The target was a MerR family transcriptional regulator from Bacillaceae.

Target sequence: MGSEFVGKLLKIGELAELAGVSKRTIDYYTQLGLLEPVRSETNYRYYPEESIEHLQLIHALKKQHLTLEEIRERLQLMKKQPAPMNEIIDKIEHLQEQMQHIQEEVLELKPLLKQLNEQQIKMMTKPLTQQGYALLHSLGILLGGNPFIYDFLSRK

Starting minibinder sequence: MTKEEREELIEETEEEVKEGMEELMELMESGKPDIVEFLEAGIKLFNTALTLLLLMIEEEADQ

Structure prediction before any mutation:
């Protein structure tokens, strides 16, 4: 029995149905440490309901070609509960600082991209649609509690 | 800031996020977005979304 049980528990078959993946996939991610079951004395495995979100995130991040270590780090951020409000605010503000630095680097790309021919530019822009949808999905996770934003995203 | 000022800023920021999402989707639908324009739109959108999140957190704390 796990010491951090909160909320509803799912058998592996129920998780597989709800997440739209095979039991083999769930076993694989469990062996890799990406999913953490609640252990029982009788060798039954149960998964917290949050495991549905974890599987969805794993799938999205694999499409973005993140390493297993990077995926594990993102899943650990979802498990930190409860975080102090000040810590959450500090993390958000730090992300905004990093976005400003990235914007400066993007501006430096502009002259470098002029050295590329049309075919090279087409090859580099080809994946942007998938990356745009990934960003929109992440915004849905961040802002899902805002009714104005939720309504807009629901039309897609 | 006052509660009224924060509520006004939330509404303005919500509209900015919507406009940023529309801009990003237009770039994606064009099929051939300029790389710099796409990245700047994405960064601006994500930064604006983080601002909205901070405002929503502060609004909840004041209740």
């Amino acid at each position: 029995m796990g010491s951090e049980f909160v909320g509803k528990l799912l058998k592996i078959g129920e998780l597989a149905e709800l997440a739209g993946v095979s039991k083999r996939t769930i076993d694989y991610y469990t062996q890799l440490g990406l999913l953490e079951p609640v252990r029982s004395e009788t060798n039954y495995r149960y998964y917290p309901e949050e495991s549905i979100e974890h599987l969805q995130l794993i799938h999205a991040l694999k499409k973005q070609h993140l390493t297993l270590e990077e995926i594990r780090e993102r899943l650990q951020l979802m498990k930190k509960q409860p975080a102090p409000m000040n810590e959450i605010i500090d993390k958000i503000e730090h992300l905004q600082e990093q976005m400003q630095h990235i914007q400066e680097e993007v501006l430096e790309l502009k002259p470098l991209l002029k050295q590329l021919n049309e075919q090279q530019i087409k090859m580099m822009t080809k994946p942007l649609t998938q990356q745009g949808y990934a960003l929109l999905h992440s915004l849905g996770i961040l802002l899902g509690g805002n009714p104005f934003i939720y309504d807009f995203l629901s039309r897609k | 800031m006052t509660k009224e000022e924060r509520e006004e800023l939330i509404e303005e920021t919500e509209e900015e996020v919507k406009e940023g999402m529309e801009e990003l989707m237009e770039l994606m639908e064009s099929g051939k977005p300029d790389i710099v324009e796409f990245l700047e739109a994405g960064i601006k959108l994500f930064n604006t979304a983080l601002t909205l999140l901070l405002l929503m957190i502060e609004e909840e704390a004041d209740q």

Every structure and outcome here came from computational prediction, and none from measurement at the bench.

## Trial 1: M56E

Let's begin on the binder's second helix, where M56 rested against N146 in a target loop. We replaced it with glutamate. For the modeled complex, M56E was an affinity-neutral change, and the starting design remained the incumbent, our best so far. The glutamate added a hydrogen bond to N146, and binder E58 reached target L77. Perhaps the new bond only repaid the cost of shedding water.

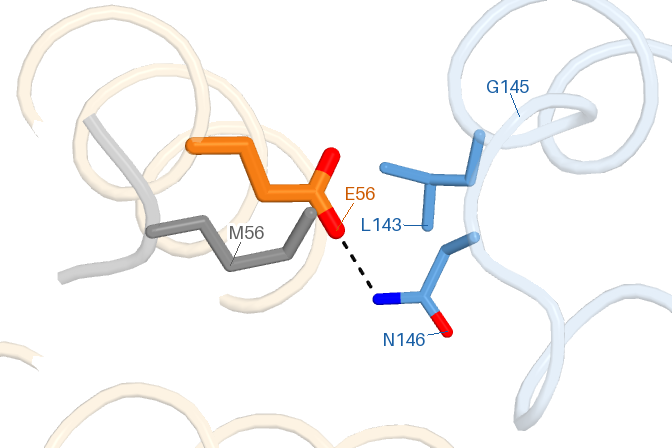
M56E beside target L143, G145 and N146, with the old side chain gray, the new one orange and target residues blue. These views use one predicted model apiece and draw its polar contacts as dashes; the text goes by what most predictions agree on, which may be fewer bonds.

## Trial 2: L45M

On the same helix, L45 lay against the target's L139, and here it became methionine. In silico, the substitution lowered affinity, so we left it behind. The longer side chain touched target L136 as well as L139, but the binder's first helix gave up contacts with target L139, F148 and F152. Extra reach in one place may have disturbed the fit next door.

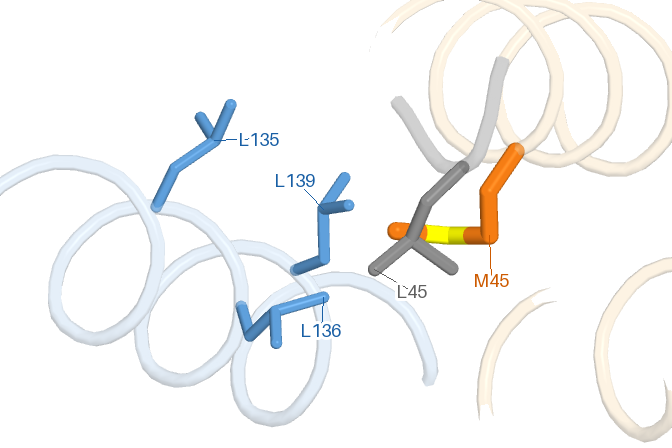
L45M with target L135, L136 and L139.

## Trial 3: L50Q

Next came glutamine in place of L50, a second-helix residue nestled against the target's I92, L95 and Q96. The modeling suggested that L50Q loosened binding relative to the incumbent, which stayed. The variant could not be placed reliably on the target, so I have no new contacts to show you. A polar amide was plausibly a poor match for that largely oily patch.

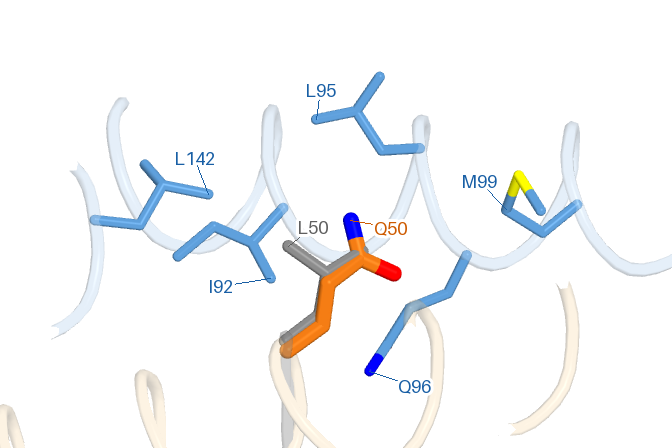
L50Q with target I92, L95, Q96, M99 and L142.

## Trial 4: L50I and L52N

Now take two second-helix substitutions together. L50, against target I92, L95 and Q96, became isoleucine, and L52, against target L143 and I149, became asparagine. The pair was predicted to reduce affinity sharply and was dropped. Again, no trustworthy binding arrangement emerged. Isoleucine's different branching could have spoiled the fit, or asparagine could have removed needed hydrophobic surface; we cannot separate the two.

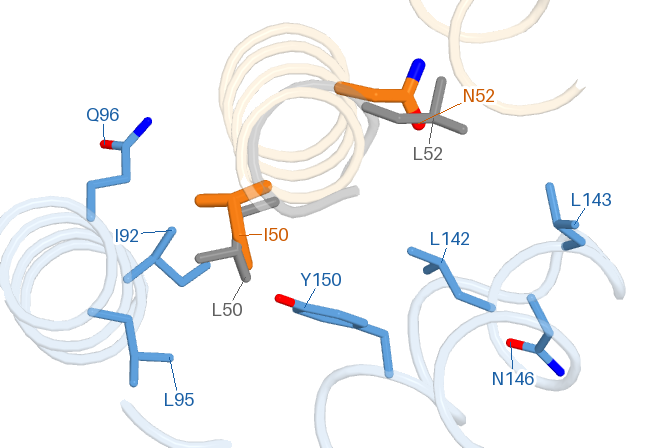
L50I and L52N with target I92, L95, Q96, L142, L143, N146 and Y150.

## Trial 5: E22L

Over on the first helix, E22 leaned on the target's F152, and we tried leucine there. In silico, E22L left affinity about where it was, and the incumbent stood. You might expect leucine to suit an aromatic neighbor, but it made no lasting contact with the target, and binder L52 lost target I149. Position 22 apparently contributed little.

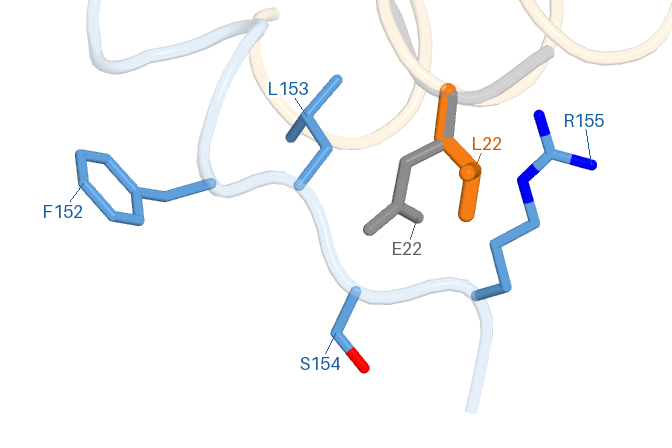
E22L with target F152, L153, S154 and R155.

## Trial 6: F46Q

Back on the second helix, F46 spread across the target's M99, L135, L139 and L142. It became glutamine. The modeled complex suggested essentially unchanged binding, so we kept the incumbent. Glutamine held on to target M99 and L135 while letting go of L139 and L142. The contacts don't explain why that loss was tolerated; a well-connected residue need not be an essential one.

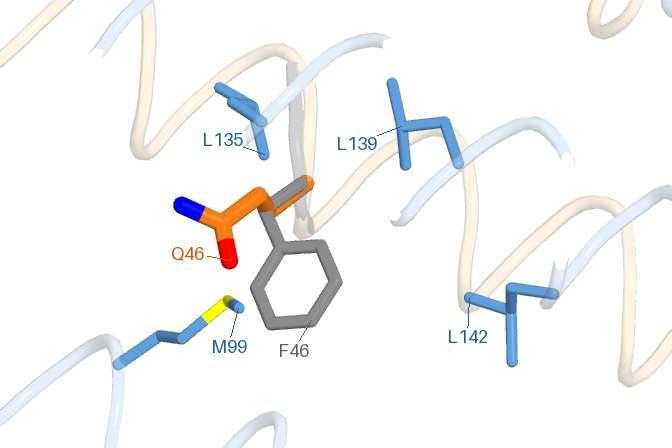
F46Q with target M99, L135, L139 and L142.

## Trial 7: M56F

We returned to M56, the binder's neighbor to target N146, this time with phenylalanine. By prediction, this was an affinity-neutral change, and it was not adopted. The ring found no stable partner on the target. Elsewhere, binder M25 gained target Y133, while K18 and M21 shed some packing. With methionine, glutamate and phenylalanine faring alike, position 56 seemed permissive.

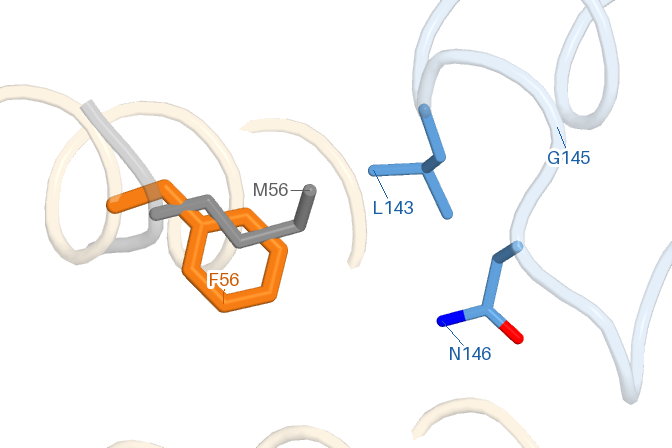
M56F with target L143, G145 and N146.

## Trial 8: P33F

In the loop between the binder's helices, P33 only grazed the target's T125 and L128. We substituted phenylalanine. In silico, P33F raised affinity, and this variant became the incumbent. The ring settled onto both target residues, and nearby binder I35 traded target T125 for I121 and L128. A broad hydrophobic side chain probably covered surface that the compact proline had left open.

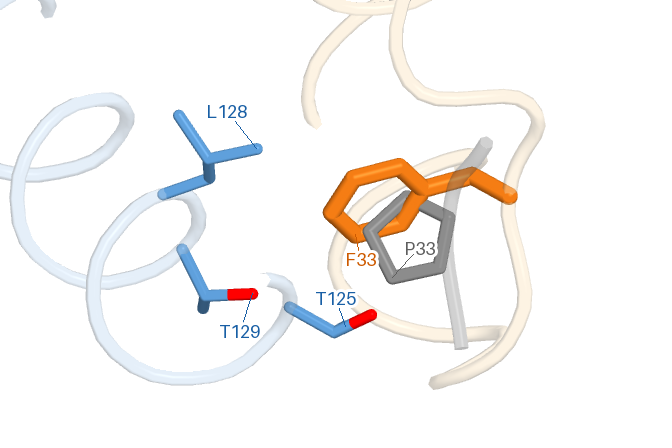
P33F with target T125, L128 and T129.

## Trial 9: M21F and I43V

This trial touched both helices. M21, on the first, sat among the target's L136, L139, I149, F152 and L153, and became phenylalanine. I43, on the second, met target M99, I102, Q103 and V106, and became valine. The modeled complex suggested tighter binding, and both substitutions joined the incumbent.

F21 kept the methionine's partners except I149, while V43 retained only M99 and Q103. Binder L24 and M28 also closed onto target L136. A rigid ring may have suited that hydrophobic cluster, or the smaller valine may have let the helices settle; neither can take the credit alone.

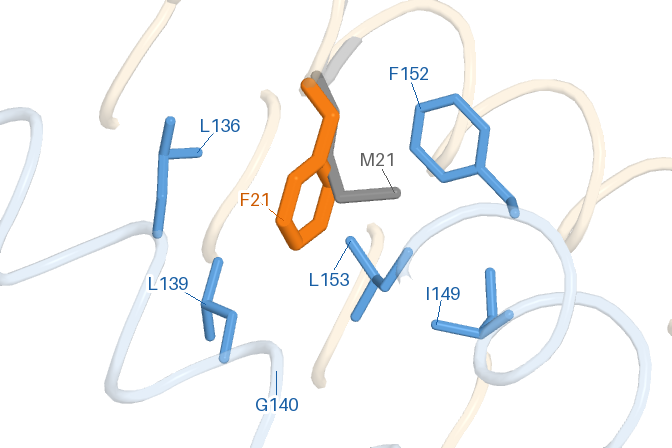
M21F with target L136, L139, G140, I149, F152 and L153.

## Trial 10: E14W

On the first helix, E14 hydrogen-bonded to the target's N146 and lay against both it and F148. We put in tryptophan. For the modeled complex, E14W was a strongly affinity-reducing change, and we discarded it. Tryptophan packed against target L143, N146 and I149, but the hydrogen bond vanished, and binder V17, K18 and F21 each lost a partner. Despite some gains nearby, the bulky ring probably unseated the helix while removing a polar anchor.

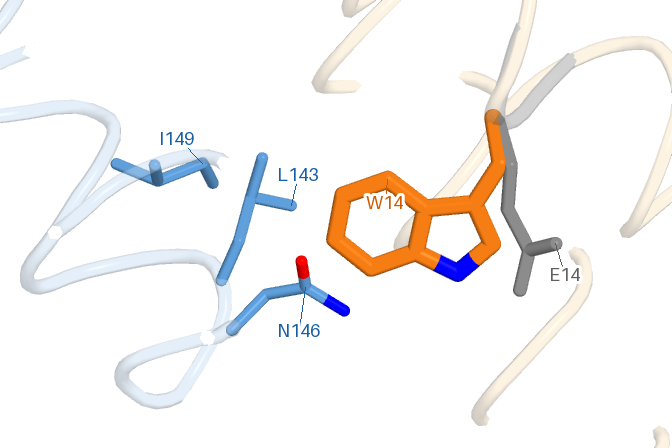
E14W with target L143, N146 and I149, the old binder laid onto the new pose.

## Trial 11: F33L

What about leucine in the binder's loop, where F33 covered target T125 and L128? In silico, F33L lowered affinity, so phenylalanine stayed. Leucine reached T125 but not L128, and binder I35 slipped from target I121 back to T125. Being hydrophobic was apparently not enough: the breadth of the ring seemed to matter.

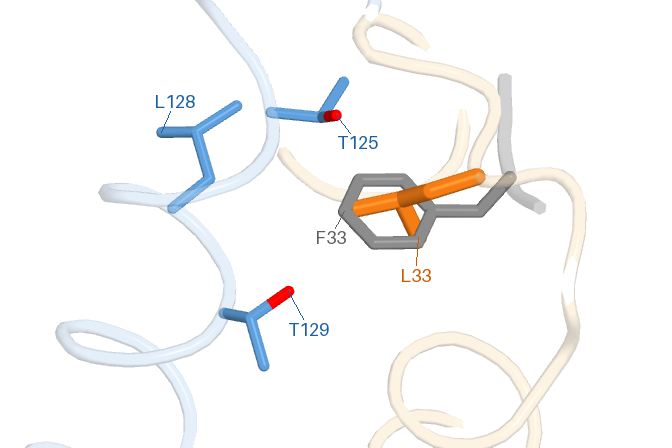
F33L with target T125, L128 and T129.

## Trial 12: L53Q

In the incumbent, L53 on the second helix contacted the target's I92 and L142. It became glutamine. The modeling suggested that L53Q loosened binding considerably, and the incumbent held. Glutamine touched target I92 and L143, while binder E14, M28 and F33 lost packing against target N146, T129 and T125, respectively. Placing a polar group among hydrophobic residues was probably costly, and seemed to shift the binder as a whole.

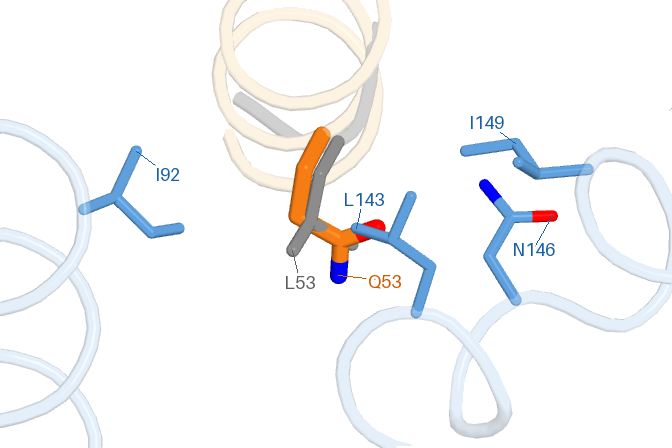
L53Q with target I92, L143, N146 and I149, the old binder laid onto the new pose.

## Trial 13: L54K

One position along, L54 rested on the target's I89 and I92, and we tried lysine. The variant was predicted to be affinity-neutral and was not carried forward. Lysine's carbon chain preserved that packing, and the residue added a salt bridge to target E93 and a hydrogen bond to Q96. Binder I35 lost target I121. The new polar interactions may have been too exposed to water to yield a net gain.

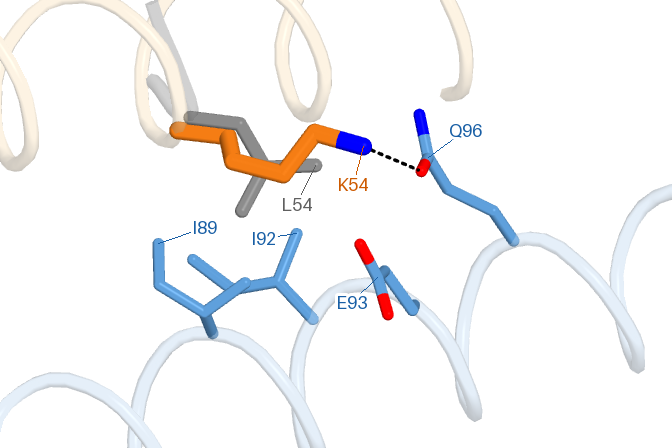
L54K with target I89, I92, E93 and Q96.

## Trial 14: F33R

We then put arginine in place of F33, the loop residue lying over target T125 and L128. In silico, affinity fell steeply, and phenylalanine was retained. Arginine formed a salt bridge with target E118 but abandoned both of the ring's partners, and binder I35 lost target I121 and M124 while regaining T125. A surface charge pair was evidently a poor exchange for hydrophobic coverage.

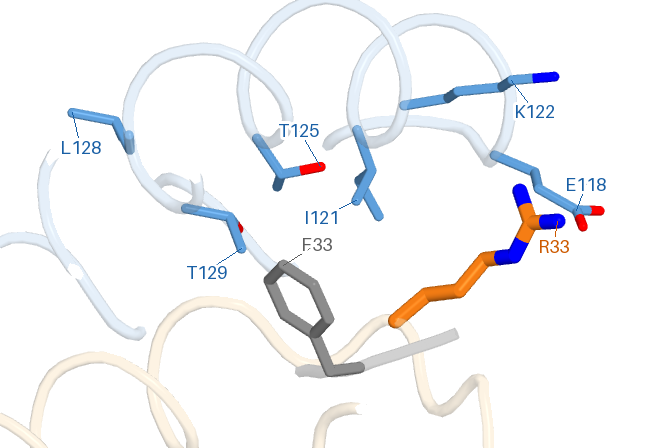
F33R with target E118, I121, K122, T125, L128 and T129.

## Trial 15: F21M and L50W

Here F21, against target L136, L139, F152 and L153, reverted to methionine, and L50, against target I92, L95 and Q96, became tryptophan. The modeling pointed to much looser binding, and neither substitution was kept. The binder's position was too uncertain to read contacts from. Since earlier designs had docked with M21, I suspect that tryptophan crowded its site, although this trial did not isolate it.

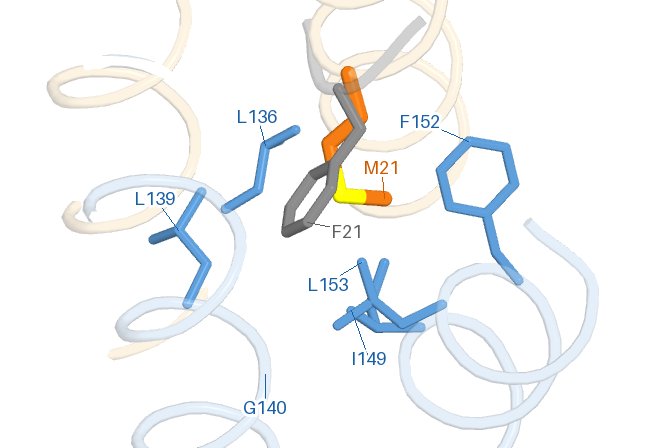
F21M with target L136, L139, G140, I149, F152 and L153.

## Trial 16: E40M

Early in the second helix, E40 just brushed the target's V106 and L107. It became methionine. For the modeled complex, E40M was an affinity-enhancing change, and it gave us a new incumbent. Methionine lay against target Q103, V106 and L107, with no contacts gained or lost elsewhere. A flexible, nonpolar chain likely suited that patch better than a carboxylate did.

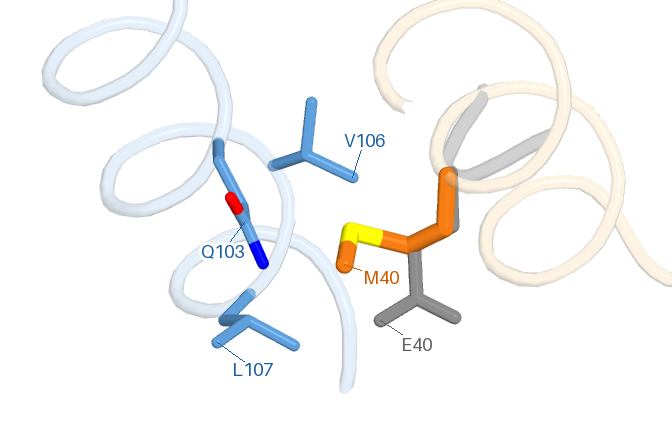
E40M with target Q103, V106 and L107.

## Trial 17: E14M and I57L

E14, the binder's hydrogen-bond partner for target N146 and a neighbor of F148, became methionine. With it, I57, against target M85 and I89 near the end of the second helix, became leucine. In silico, the pair lowered affinity greatly, and the incumbent remained.

M14 moved to target I149 and F152, the hydrogen bond disappeared, and neighboring first-helix contacts were reshuffled. L57 kept only target M85. The echo of E14W makes the lost anchor a suspect, but I57L may have contributed too.

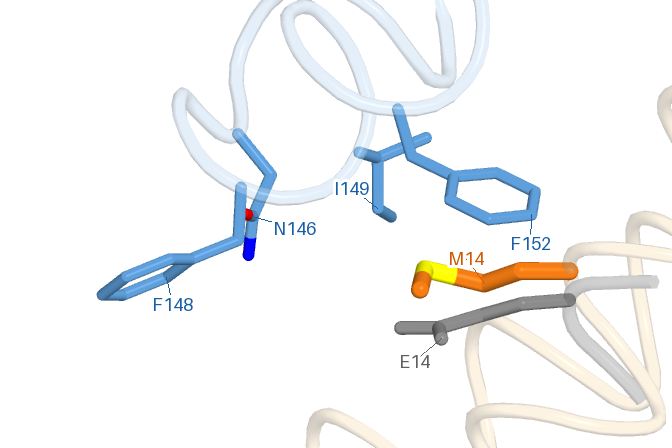
E14M with target N146, F148, I149 and F152.

## What the target wants

The best design overall carried M21F, P33F, E40M and I43V. It had a confidently modeled interface and was predicted to bind far better than the start.

Final sequence: MTKEEREELIEETEEEVKEGFEELMELMESGKFDIVEFLMAGVKLFNTALTLLLLMIEEEADQ

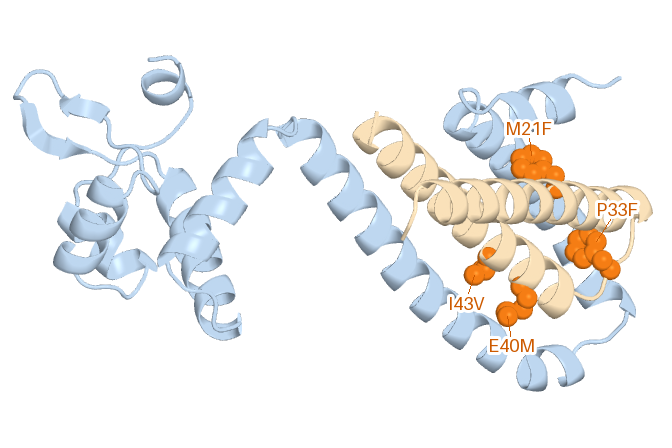
The final complex, with the target pale blue, the binder pale orange and side chains that differ from the start as orange spheres.

So what should you take home? The predictions favor a long hydrophobic face, extended where the binder only skimmed the target. They favor a broad aromatic at binder position 33, over target T125 and L128, and methionine's nonpolar reach at 40, over V106 and L107. Phenylalanine at 21, in the target cluster around L136 and F152, was favored together with valine at 43.

They also favor keeping the binder's leucines at 45, against target L139, and at 50 and 53, around target I92. Among the polar contacts, keep glutamate at 14 for target N146. Binder N47 and T51 hydrogen-bonded to target Q96, but were never varied. Positions 22, 46, 54 and 56 tolerated the substitutions tried, with no predicted gain.

Finally, the predictions argue against glutamine at 50 or 53, a bulky ring at 14, and a smaller or charged side chain at 33. And don't count on an added salt bridge or hydrogen bond: in these models, the clearest gains came from well-fitted nonpolar packing.